Scientist: An arginine on a strand of this YlmC/YmxH family sporulation protein from Eubacteriales meets both chains of an antibody Fv. How do substitutions around that site fare?

The target is: MNISMEQLRYKEVVSLADGTRFGYVGDLEVDTDLGQVTALIIPGRPRLLGLLGREPDRTIPWSAVRRFGEDIVLADLPGQRGD

The starting Fv is: VH: DVQLQESGPSLVKPSQTLSLTCSVTGDSRNSVMYSWIRKFPGNRLEYMGYVTSFGLTDYNPSLKSRISITRDTSKNQYYLDLNSVTTEDTATYYCANNAFKYWGQGTLVTVSA VL: DIVLTQSPATLSVTPGNSVSLSCRASQSVDYFLHWYQQKSHESPRLLIKYASTRESGIPSRFRGRGRGTRFRLSINSVETEDFGMYFCQQSHDEPFTFGGGTKLEIK

A model of the two together, with the target as the first chain:
């Protein structure tokens, strides 16, 4: 199944591990040598109207992506990545 | 925290449909997936399938022609139907949330004539 | 289906000693390998998620390691409450599969 970036932007990424809602897909990482998507990127949100900068982007590795629904992407990783 | 409890008959005859309910209580706002897992005599665990809060399902291919997992979100209940059972379906049945963090206590179902 | 092979099937240990349980996958599961404990008459309890991350409330004597096809669960200084069954489970490919288990028993 093929999916456009425009279709992806309507989808919220949710953790299967703990139900965390990571946010909406904003960008992709692509391996240009292999022509493969390697991650979904969820842009960080502005903090206090942007006056305190913004949260870091969240990278969802493609290996963690499990299912695509109409409004959702299910990912198998915890909402807060352990170090 | 979330509590899960399985309910349904403990004895089912061969060729009938096994129907179980997973009732979910507590704070389930972060529970987005509910799975059925069974444990056979001899301690072998088998993943059966899941349903999500978004209506997506997955079934173990070994059960695909016989299994249905459905939900009633207004009652916070999740249902397992397993058709055409045989004595090989005798097991303890569990429901679990998400990545199997919380499990019900399990219910033993015996399939016997 | 991905087959998970656990060894040994039974491991006898005196409390206070350390043990290591093995789980081998028939093909790579990357880090999508999880460990559960099940004591008699209880439901399974998640111990380790994603190969090495302890679930909240799990004692630090439980440690997971591995990636790809070979994984270990270590229990440093086994306590009497640790006896029971231990299962690995993979979430890399559907259908999810469990290992056959290792019984940890008092020597």
């Amino acid at each position: 199944m093929n999916i456009s970036m425009e279709q992806l932007r309507y989808k919220e990424v949710v953790s299967l591990a703990d139900g965390t809602r990571f946010g909406y897909v904003g960008d992709l990482e692509v391996d240009t040598d292999l022509g493969q998507v390697t991650a979904l990127i969820i842009p960080g949100r502005p903090r206090l109207l942007g006056l305190l900068g913004r949260e870091p982007d969240r990278t969802i590795p493609w290996s963690a992506v499990r299912r695509f629904g109409e409004d959702i992407v299910l990912a198998d990783l915890p909402g807060q990545r352990g170090d | 925290d979330v509590q899960l409890q399985e309910s349904g008959p403990s004895l089912v005859k061969p060729s009938q449909t096994l129907s179980l309910t997973c009732s979910v209580t507590g704070d389930s706002r972060n529970s987005v997936m509910y799975s059925w897992i069974r444990k056979f005599p001899g301690n072998r665990l088998e993943y059966m399938g899941y349903v999500t809060s978004f209506g997506l399902t997955d079934y173990n291919p070994s059960l695909k022609s016989r299994i249905s997992i459905t939900r009633d979100t207004s009652k916070n209940q999740y249902y397992l139907d397993l058709n055409s059972v045989t004595t090989e379906d005798t097991a303890t049945y569990y429901c679990a949330n998400n990545a199997f963090k919380y499990w019900g206590q399990g219910t033993l179902v015996t399939v016997s004539a | 289906d991905i087959v998970l092979t656990q060894s040994p099937a039974t491991l006898s240990v005196t409390p206070g000693n350390s043990v290591s349980l093995s789980c081998r996958a028939s093909q790579s599961v990357d880090y999508f390998l999880h460990w559960y404990q099940q004591k008699s008459h209880e439901s399974p309890r998640l111990l380790i998620k994603y190969a090495s991350t302890r679930e909240s409330g799990i004692p630090s004597r439980f440690r997971g390691r591995g990636r790809g096809t070979r994984f270990r669960l270590s229990i440093n200084s086994v306590e009497t409450e640790d006896f029971g069954m231990y299962f690995c489970q993979q979430s890399h490919d559907e259908p999810f599969t469990f290992g056959g288990g290792t019984k940890l028993e008092i020597k």

Colleague: All structures and binding changes here are computed, with none confirmed by measurement. Numbering runs sequentially along each chain. Antibody residues are marked heavy or light; the rest, like that arginine, Arg67, are the target's.

Scientist: In CDR-H2, heavy Tyr50 hydrogen-bonds to Arg67. In CDR-L2, light Tyr50 lies against Ala17, Asp76, Leu77 and Pro78, hydrogen-bonding to Asp76 and the Leu77 backbone. Is heavy Y50E with light Y50N likely to harm binding?

Colleague: Yes, it is predicted to be harmful, and no reliable pose emerges. Shorter side chains probably cannot replace the rings' reach and surface, though either substitution could be responsible.

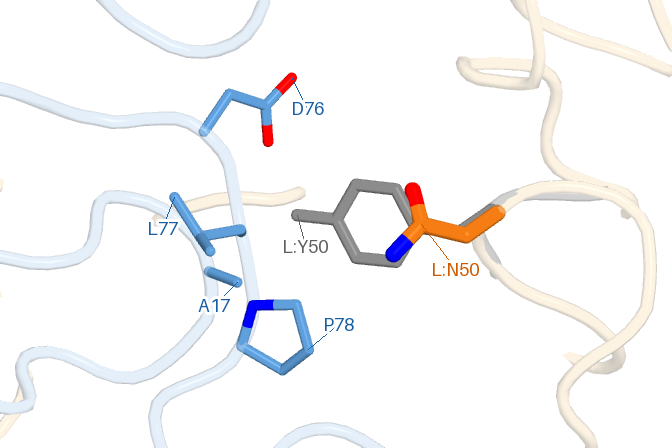
Light Y50N overlaid on the earlier pose near Ala17, Asp76, Leu77 and Pro78, with the old side chain gray, the new orange and target residues blue. The close-ups each come from a single predicted structure, whose polar contacts are dashed; the text counts only contacts that most of the models share.

Scientist: Heavy Leu56 in CDR-H2 touches Gly69 and Leu74; light Phe32 in CDR-L1 touches Ser63, Ala64, Arg66 and Asp76. Where does heavy L56I with light F32Y stand?

Colleague: Ahead of the start in the predictions, so both carry forward. Heavy Ile56 rests on Arg67 and Leu74, light Tyr32 hydrogen-bonds to the Asp76 backbone, and heavy Asp58 gains a salt bridge with Arg67. The added polar contacts may outweigh the packing given up.

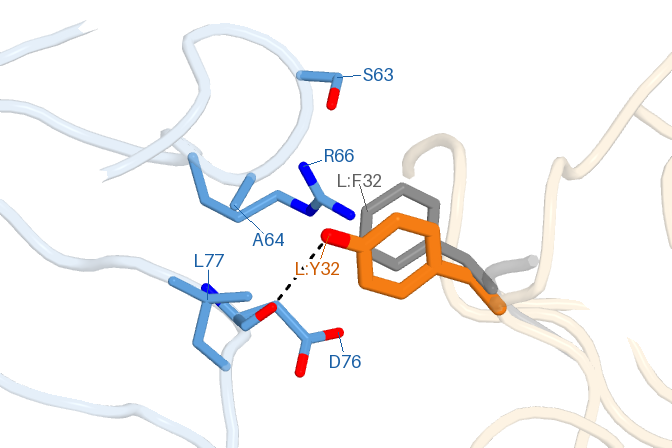
Light F32Y near Ser63, Ala64, Arg66 and Asp76.

Scientist: Heavy Val32 in CDR-H1 touches Gly19, and light Tyr50 still holds Asp76. Is heavy V32I with light Y50E likely to make the binder stickier?

Colleague: No, it is predicted to be far less sticky, with no dependable pose. Losing the ring and putting a negative charge beside Asp76 could explain that, though the larger isoleucine may contribute.

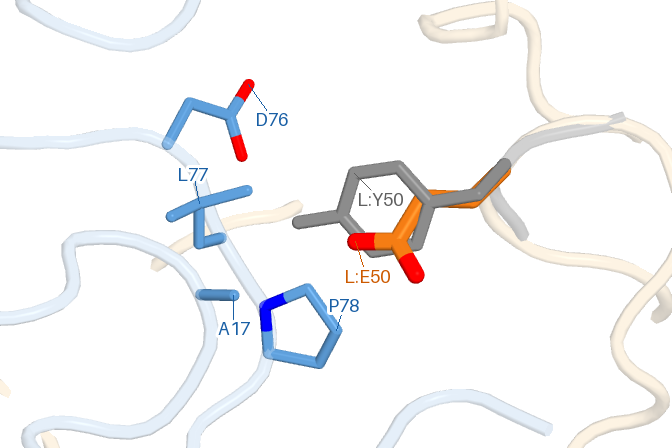
Light Y50E overlaid on the earlier pose near Ala17, Asp76 and Pro78.

Scientist: Light Thr53 in CDR-L2 has no steady contact, and light His92 in CDR-L3 grazes Arg66. Are light T53E and H92R likely to be harmful?

Colleague: No, the pair is predicted to be beneficial and joins the best design so far. Light Glu53 brushes Pro78, and light Tyr32 gains packing on Arg66. Yet light Arg92 puts a like charge near Arg66, so the contacts explain this poorly.

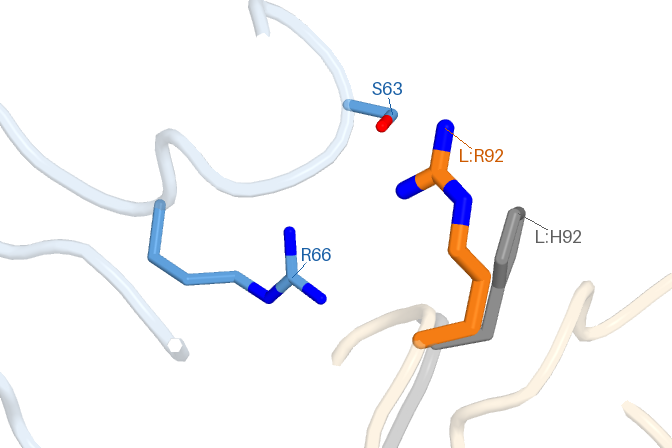
Light H92R near Ser63 and Arg66.

Scientist: Heavy Ile56 rests on Arg67 and Leu74. Light Ser91 in CDR-L3 hydrogen-bonds to Asp76 and makes a backbone hydrogen bond with Arg66. Where does heavy I56T with light S91T stand?

Colleague: Far behind the best design so far, as modelled. Heavy Thr56 loses Leu74, light Thr91 loses Asp76, and heavy Thr57's backbone bond to Arg67 goes. Threonine may be too small and polar at the first position and too branched at the second.

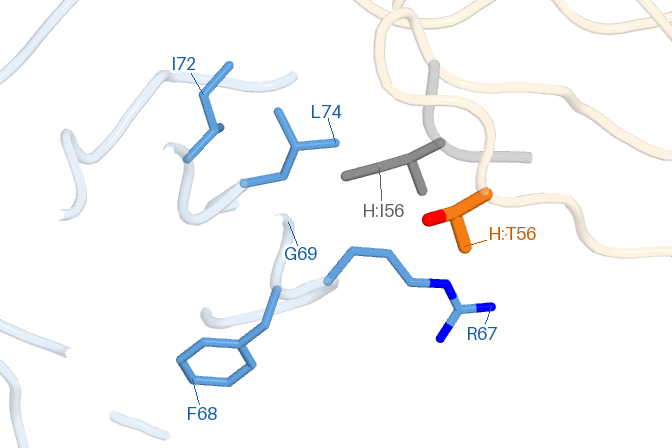
Heavy I56T near Arg67, Gly69 and Leu74.

Scientist: Heavy Asn30 in CDR-H1 skims Asp18 and Gly19, heavy Phe54 in CDR-H2 covers Val14, Ile72 and Leu74, and heavy Asn98 in CDR-H3 touches Ala17. Are heavy N30G, F54Y and N98F likely to make it stickier?

Colleague: No, predicted binding is far weaker. Heavy Phe98 reaches Leu16, Ala17 and Asp76, but heavy Tyr54 lacks the Val14 contact, and light Ser91 loses its bond to Asp76. The new phenylalanine may crowd that aspartate, though no substitution is isolated.

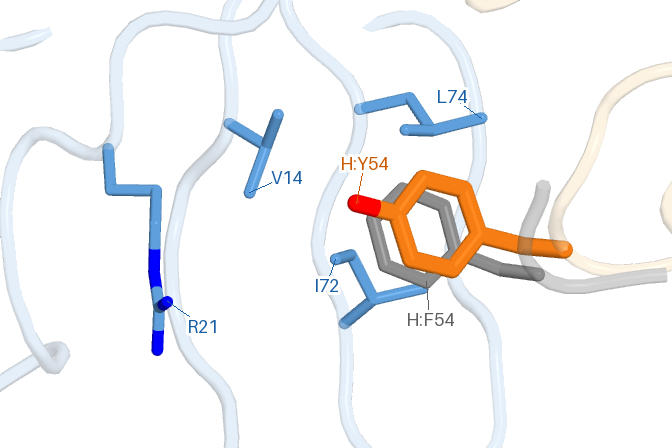
Heavy F54Y near Val14, Ile72 and Leu74.

Scientist: Light Tyr32 and light Ser91 both engage Arg66 and Asp76, while light Glu94 in CDR-L3 forms a salt bridge with Arg67. Are light Y32R, S91T and E94F likely to be harmful?

Colleague: Yes, very harmful in the predictions, and the pose is uncertain. Plausibly, the mutant removes Arg67's acidic partner while adding more positive charge near Arg66.

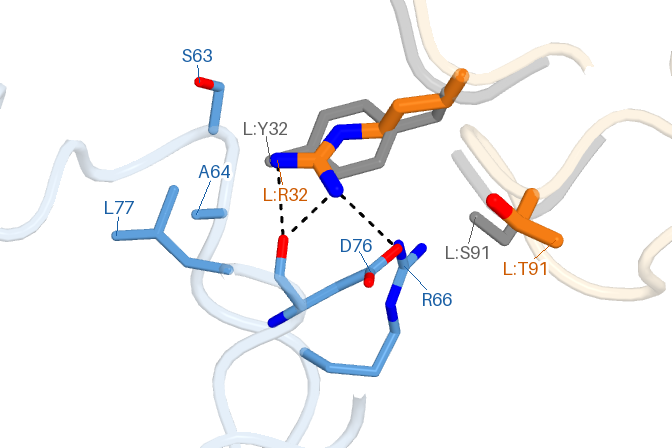
Light Y32R and S91T near Arg66 and Asp76.

Scientist: Take heavy Ile56 on Arg67 and Leu74 again, and light Ser91 on Arg66 and Asp76. Where does heavy I56P with light S91P stand?

Colleague: Far behind by prediction, without a trustworthy pose. Proline constrains the backbone and lacks serine's hydroxyl, so it may distort either loop and forfeit the Asp76 bond.

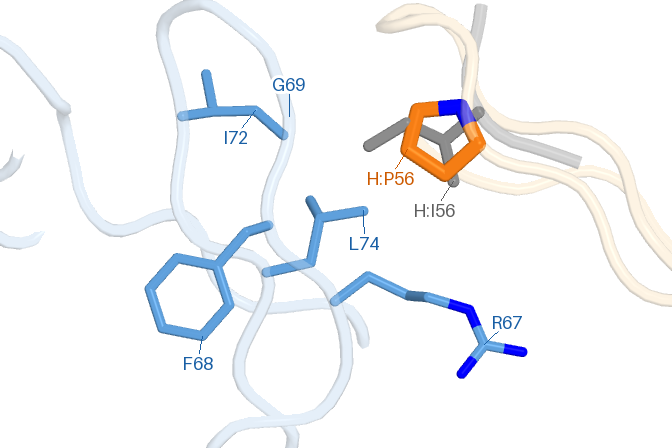
Heavy I56P near Arg67, Gly69 and Leu74.

Scientist: Heavy N30G removes a side chain skimming Asp18 and Gly19, and heavy I56L restores leucine where isoleucine touches Arg67 and Leu74. Is that likely to be stickier?

Colleague: No, it is expected to be less sticky. Heavy Gly30 gains a backbone hydrogen bond with Gly19, but heavy Leu56 trades Arg67 for Gly69, and heavy Phe54 loses Leu74. Isoleucine may fit this strand better, though the glycine confounds the comparison.

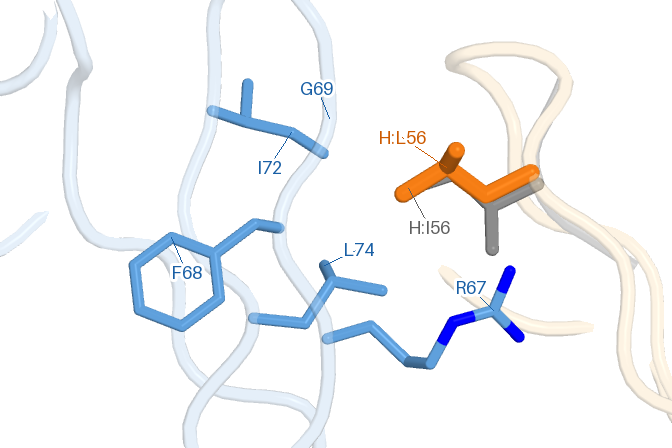
Heavy I56L near Arg67, Gly69 and Leu74.

Scientist: Heavy Tyr50 now only brushes Arg67, heavy Asp58 in CDR-H2 pairs with that arginine, and light Tyr50 contacts Asp76 and Pro78. Are heavy Y50F, heavy D58F and light Y50D likely to be harmful?

Colleague: Yes, the predicted harm is large, and no convincing pose appears. Arg67 loses an acidic partner while Asp76 gains an acidic neighbor, both probably unfavorable.

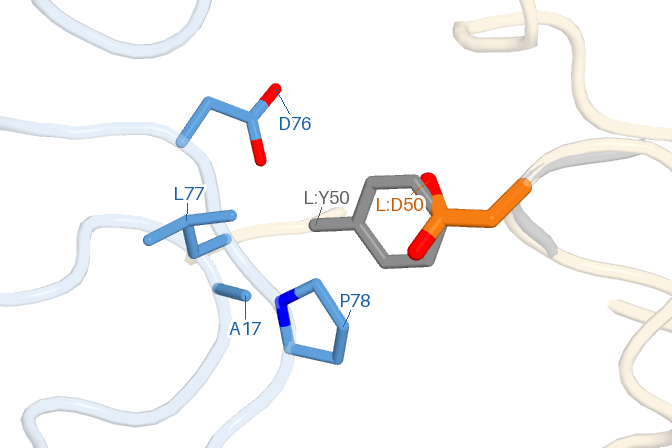
Light Y50D overlaid on the earlier pose near Asp76 and Pro78.

Scientist: Heavy Phe54 covers Val14, Ile72 and Leu74, heavy Gly55 has no steady contact, and light Tyr31 in CDR-L1 grazes Leu77. Where do heavy F54Y, heavy G55R and light Y31V stand together?

Colleague: Ahead in the predictions, and all are kept. Heavy Tyr54 preserves the hydrophobic contacts, heavy Arg55 forms a salt bridge with Glu70, light Val31 and light Tyr32 meet Pro78, and light Glu53 hydrogen-bonds to the Gly79 backbone. These gains apparently outweigh losses that include heavy Asp58's salt bridge and light Ser91's bond with Arg66.

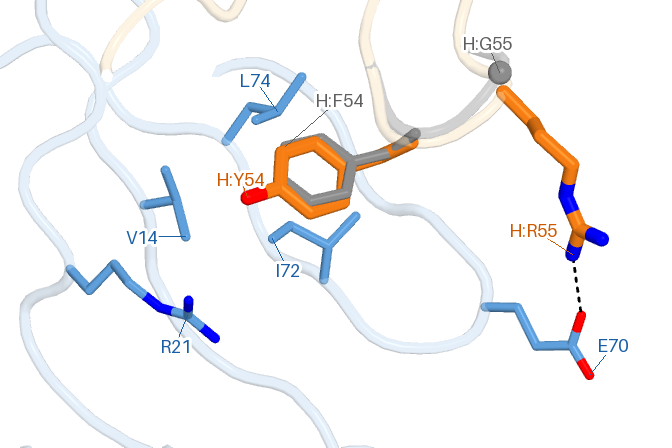
Heavy F54Y and G55R near Val14, Glu70, Ile72 and Leu74.

Scientist: Heavy Asn30 skims Asp18 and Gly19, heavy Tyr34 in CDR-H1 has no steady contact, and heavy Asn98 grazes Ala17 and Asp18. Are heavy N30G, Y34W and N98F likely to make it stickier?

Colleague: No, less sticky is the prediction. Heavy Phe98 reaches Leu16, Ala17 and Asp76, but neither heavy Gly30 nor heavy Trp34 holds the target, and heavy Val32 loses Leu16. Every mutant with heavy N30G so far falls behind, perhaps because glycine loosens CDR-H1.

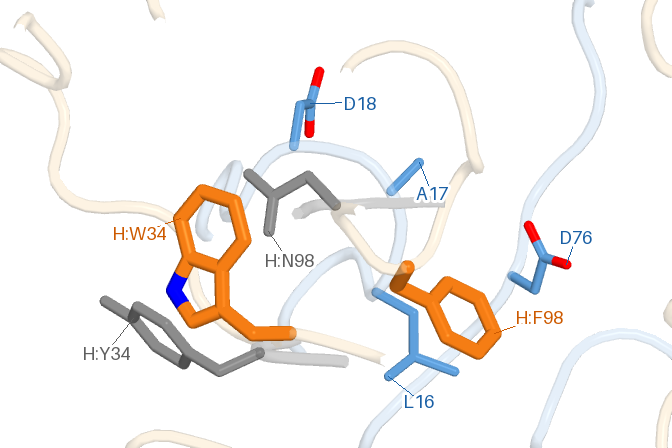
Heavy N98F and Y34W near Leu16, Ala17, Asp18 and Asp76.

Scientist: Heavy Thr57 in CDR-H2 makes a backbone hydrogen bond with Arg67, heavy Asn98 grazes Ala17 and Asp18, and light Phe96 in CDR-L3 has no steady contact. Are heavy T57N, heavy N98F and light F96Y likely to be harmful?

Colleague: No, they are predicted to help, making this the best design so far. Heavy Asn57 keeps the backbone bond, and light Tyr96 brushes Leu16. Heavy Phe98 now lies on Asp18 rather than reaching Asp76, so its effect may depend on its neighbors.

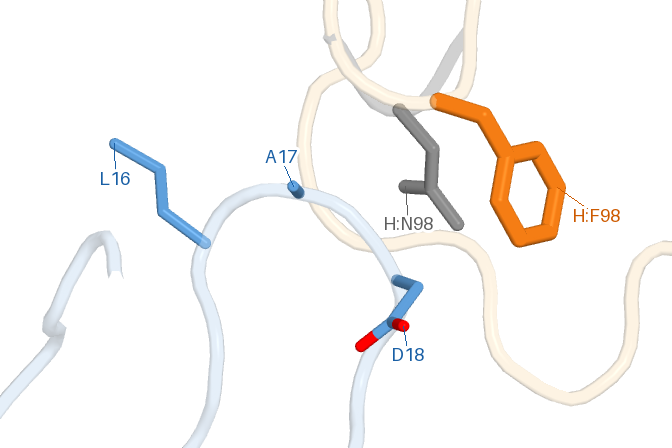
Heavy N98F near Leu16, Ala17 and Asp18.

Scientist: Heavy Asn57 and light Glu94 hold Arg67, and light Tyr50 contacts Asp76 and Pro78. Where do heavy N57Y, light Y50W and light E94Q stand?

Colleague: Far behind as computed, with the pose unresolved. Glutamine cannot form the salt bridge, and tryptophan lacks tyrosine's hydroxyl, so an aromatic ring alone may not suffice beside Asp76.

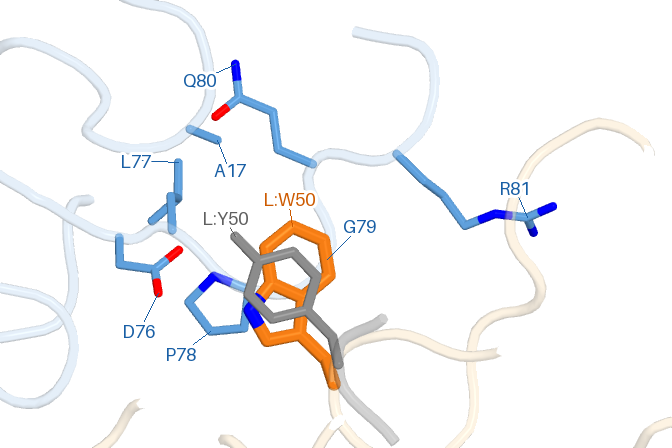
Light Y50W near Ala17, Asp76, Leu77 and Pro78.

Scientist: Heavy Tyr50 is hydrogen-bonded to Arg67 again, and heavy Ala99 in CDR-H3 touches Ala17. Are heavy Y50F and A99G likely to make it stickier?

Colleague: No, it is predicted to be much less sticky. Heavy Phe50 only grazes Arg67, and heavy Gly99 loses Ala17. Heavy Asp58 regains its salt bridge, but that apparently cannot compensate for the missing hydroxyl and methyl.

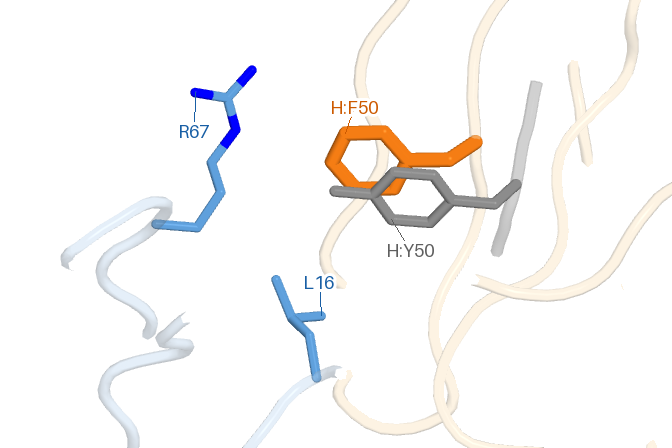
Heavy Y50F near Leu16 and Arg67.

Scientist: Heavy Tyr54 covers Ile72 and Leu74, heavy Ala99 touches Ala17, and light Glu94 pairs with Arg67. Are heavy Y54M, heavy A99I and light E94D likely to be harmful?

Colleague: Yes, severely, according to the predictions. Light Asp94 keeps the salt bridge, but heavy Met54 trades Leu74 for Val14, heavy Ile99 loses Ala17, and heavy Tyr50's hydrogen bond disappears. Since glycine also loses Ala17, alanine's size may be what suits that spot.

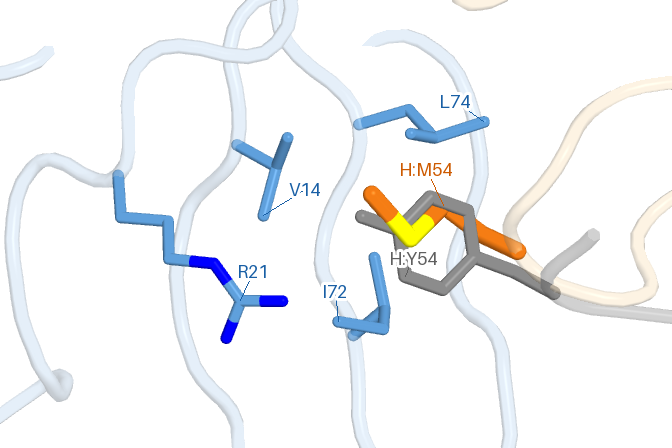
Heavy Y54M near Val14, Ile72 and Leu74.

Scientist: Heavy Tyr50 bonds to Arg67, heavy Phe98 lies on Asp18, and light Tyr50 contacts Asp76 and Pro78. Where do heavy Y50E, heavy F98V and light Y50I stand?

Colleague: Far behind in the predictions, with no credible pose. Glutamate's charge may not substitute for tyrosine's shape, and isoleucine's side chain cannot hydrogen-bond to Asp76.

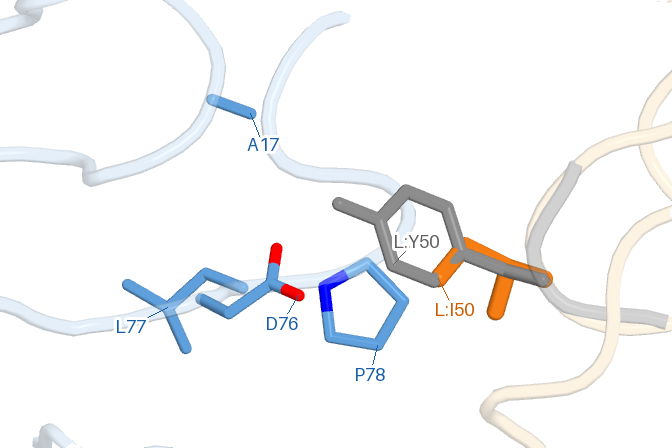
Light Y50I overlaid on the earlier pose near Ala17, Asp76 and Pro78.

Scientist: Which design is best overall?

Colleague: The one carrying heavy F54Y, G55R, L56I, T57N and N98F, with light Y31V, F32Y, T53E, H92R and F96Y. It is predicted to bind far better than the start, with a confidently modelled interface.

Its sequence is: VH: DVQLQESGPSLVKPSQTLSLTCSVTGDSRNSVMYSWIRKFPGNRLEYMGYVTSYRINDYNPSLKSRISITRDTSKNQYYLDLNSVTTEDTATYYCANFAFKYWGQGTLVTVSA VL: DIVLTQSPATLSVTPGNSVSLSCRASQSVDVYLHWYQQKSHESPRLLIKYASERESGIPSRFRGRGRGTRFRLSINSVETEDFGMYFCQQSRDEPYTFGGGTKLEIK

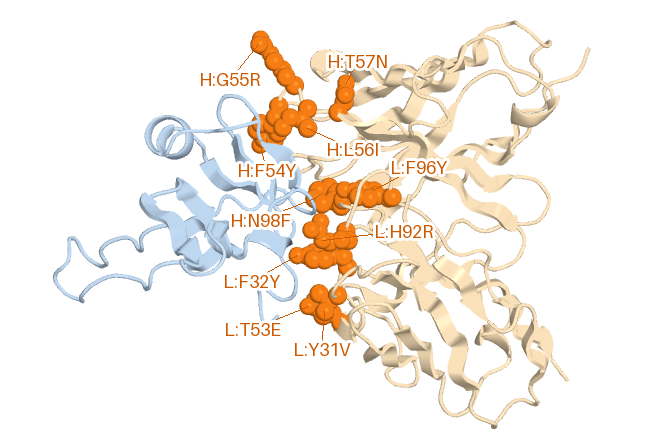
The final complex, with the target pale blue, the binder pale orange and side chains that differ from the start as orange spheres.

Scientist: What does this target want from a binder?

Colleague: Substitutions come in groups, so single-position preferences are inferences. Around Arg67, the predictions favor tyrosine at heavy 50, glutamate at light 94 and a backbone hydrogen bond from heavy 57. Around Asp76 and Pro78, they favor tyrosines at light 32 and 50, which combine packing with hydrogen bonding. Ile72 and Leu74 suit an aromatic ring at heavy 54 with isoleucine at heavy 56, Leu16 suits hydrophobic side chains at heavy 32 and 33, and Ala17 suits alanine at heavy 99.

The predictions disfavor mutants that replace either chain's Tyr50, put acid beside Asp76, remove the charge at light 94, exchange light Ser91 for threonine or proline, or place glycine at heavy 30.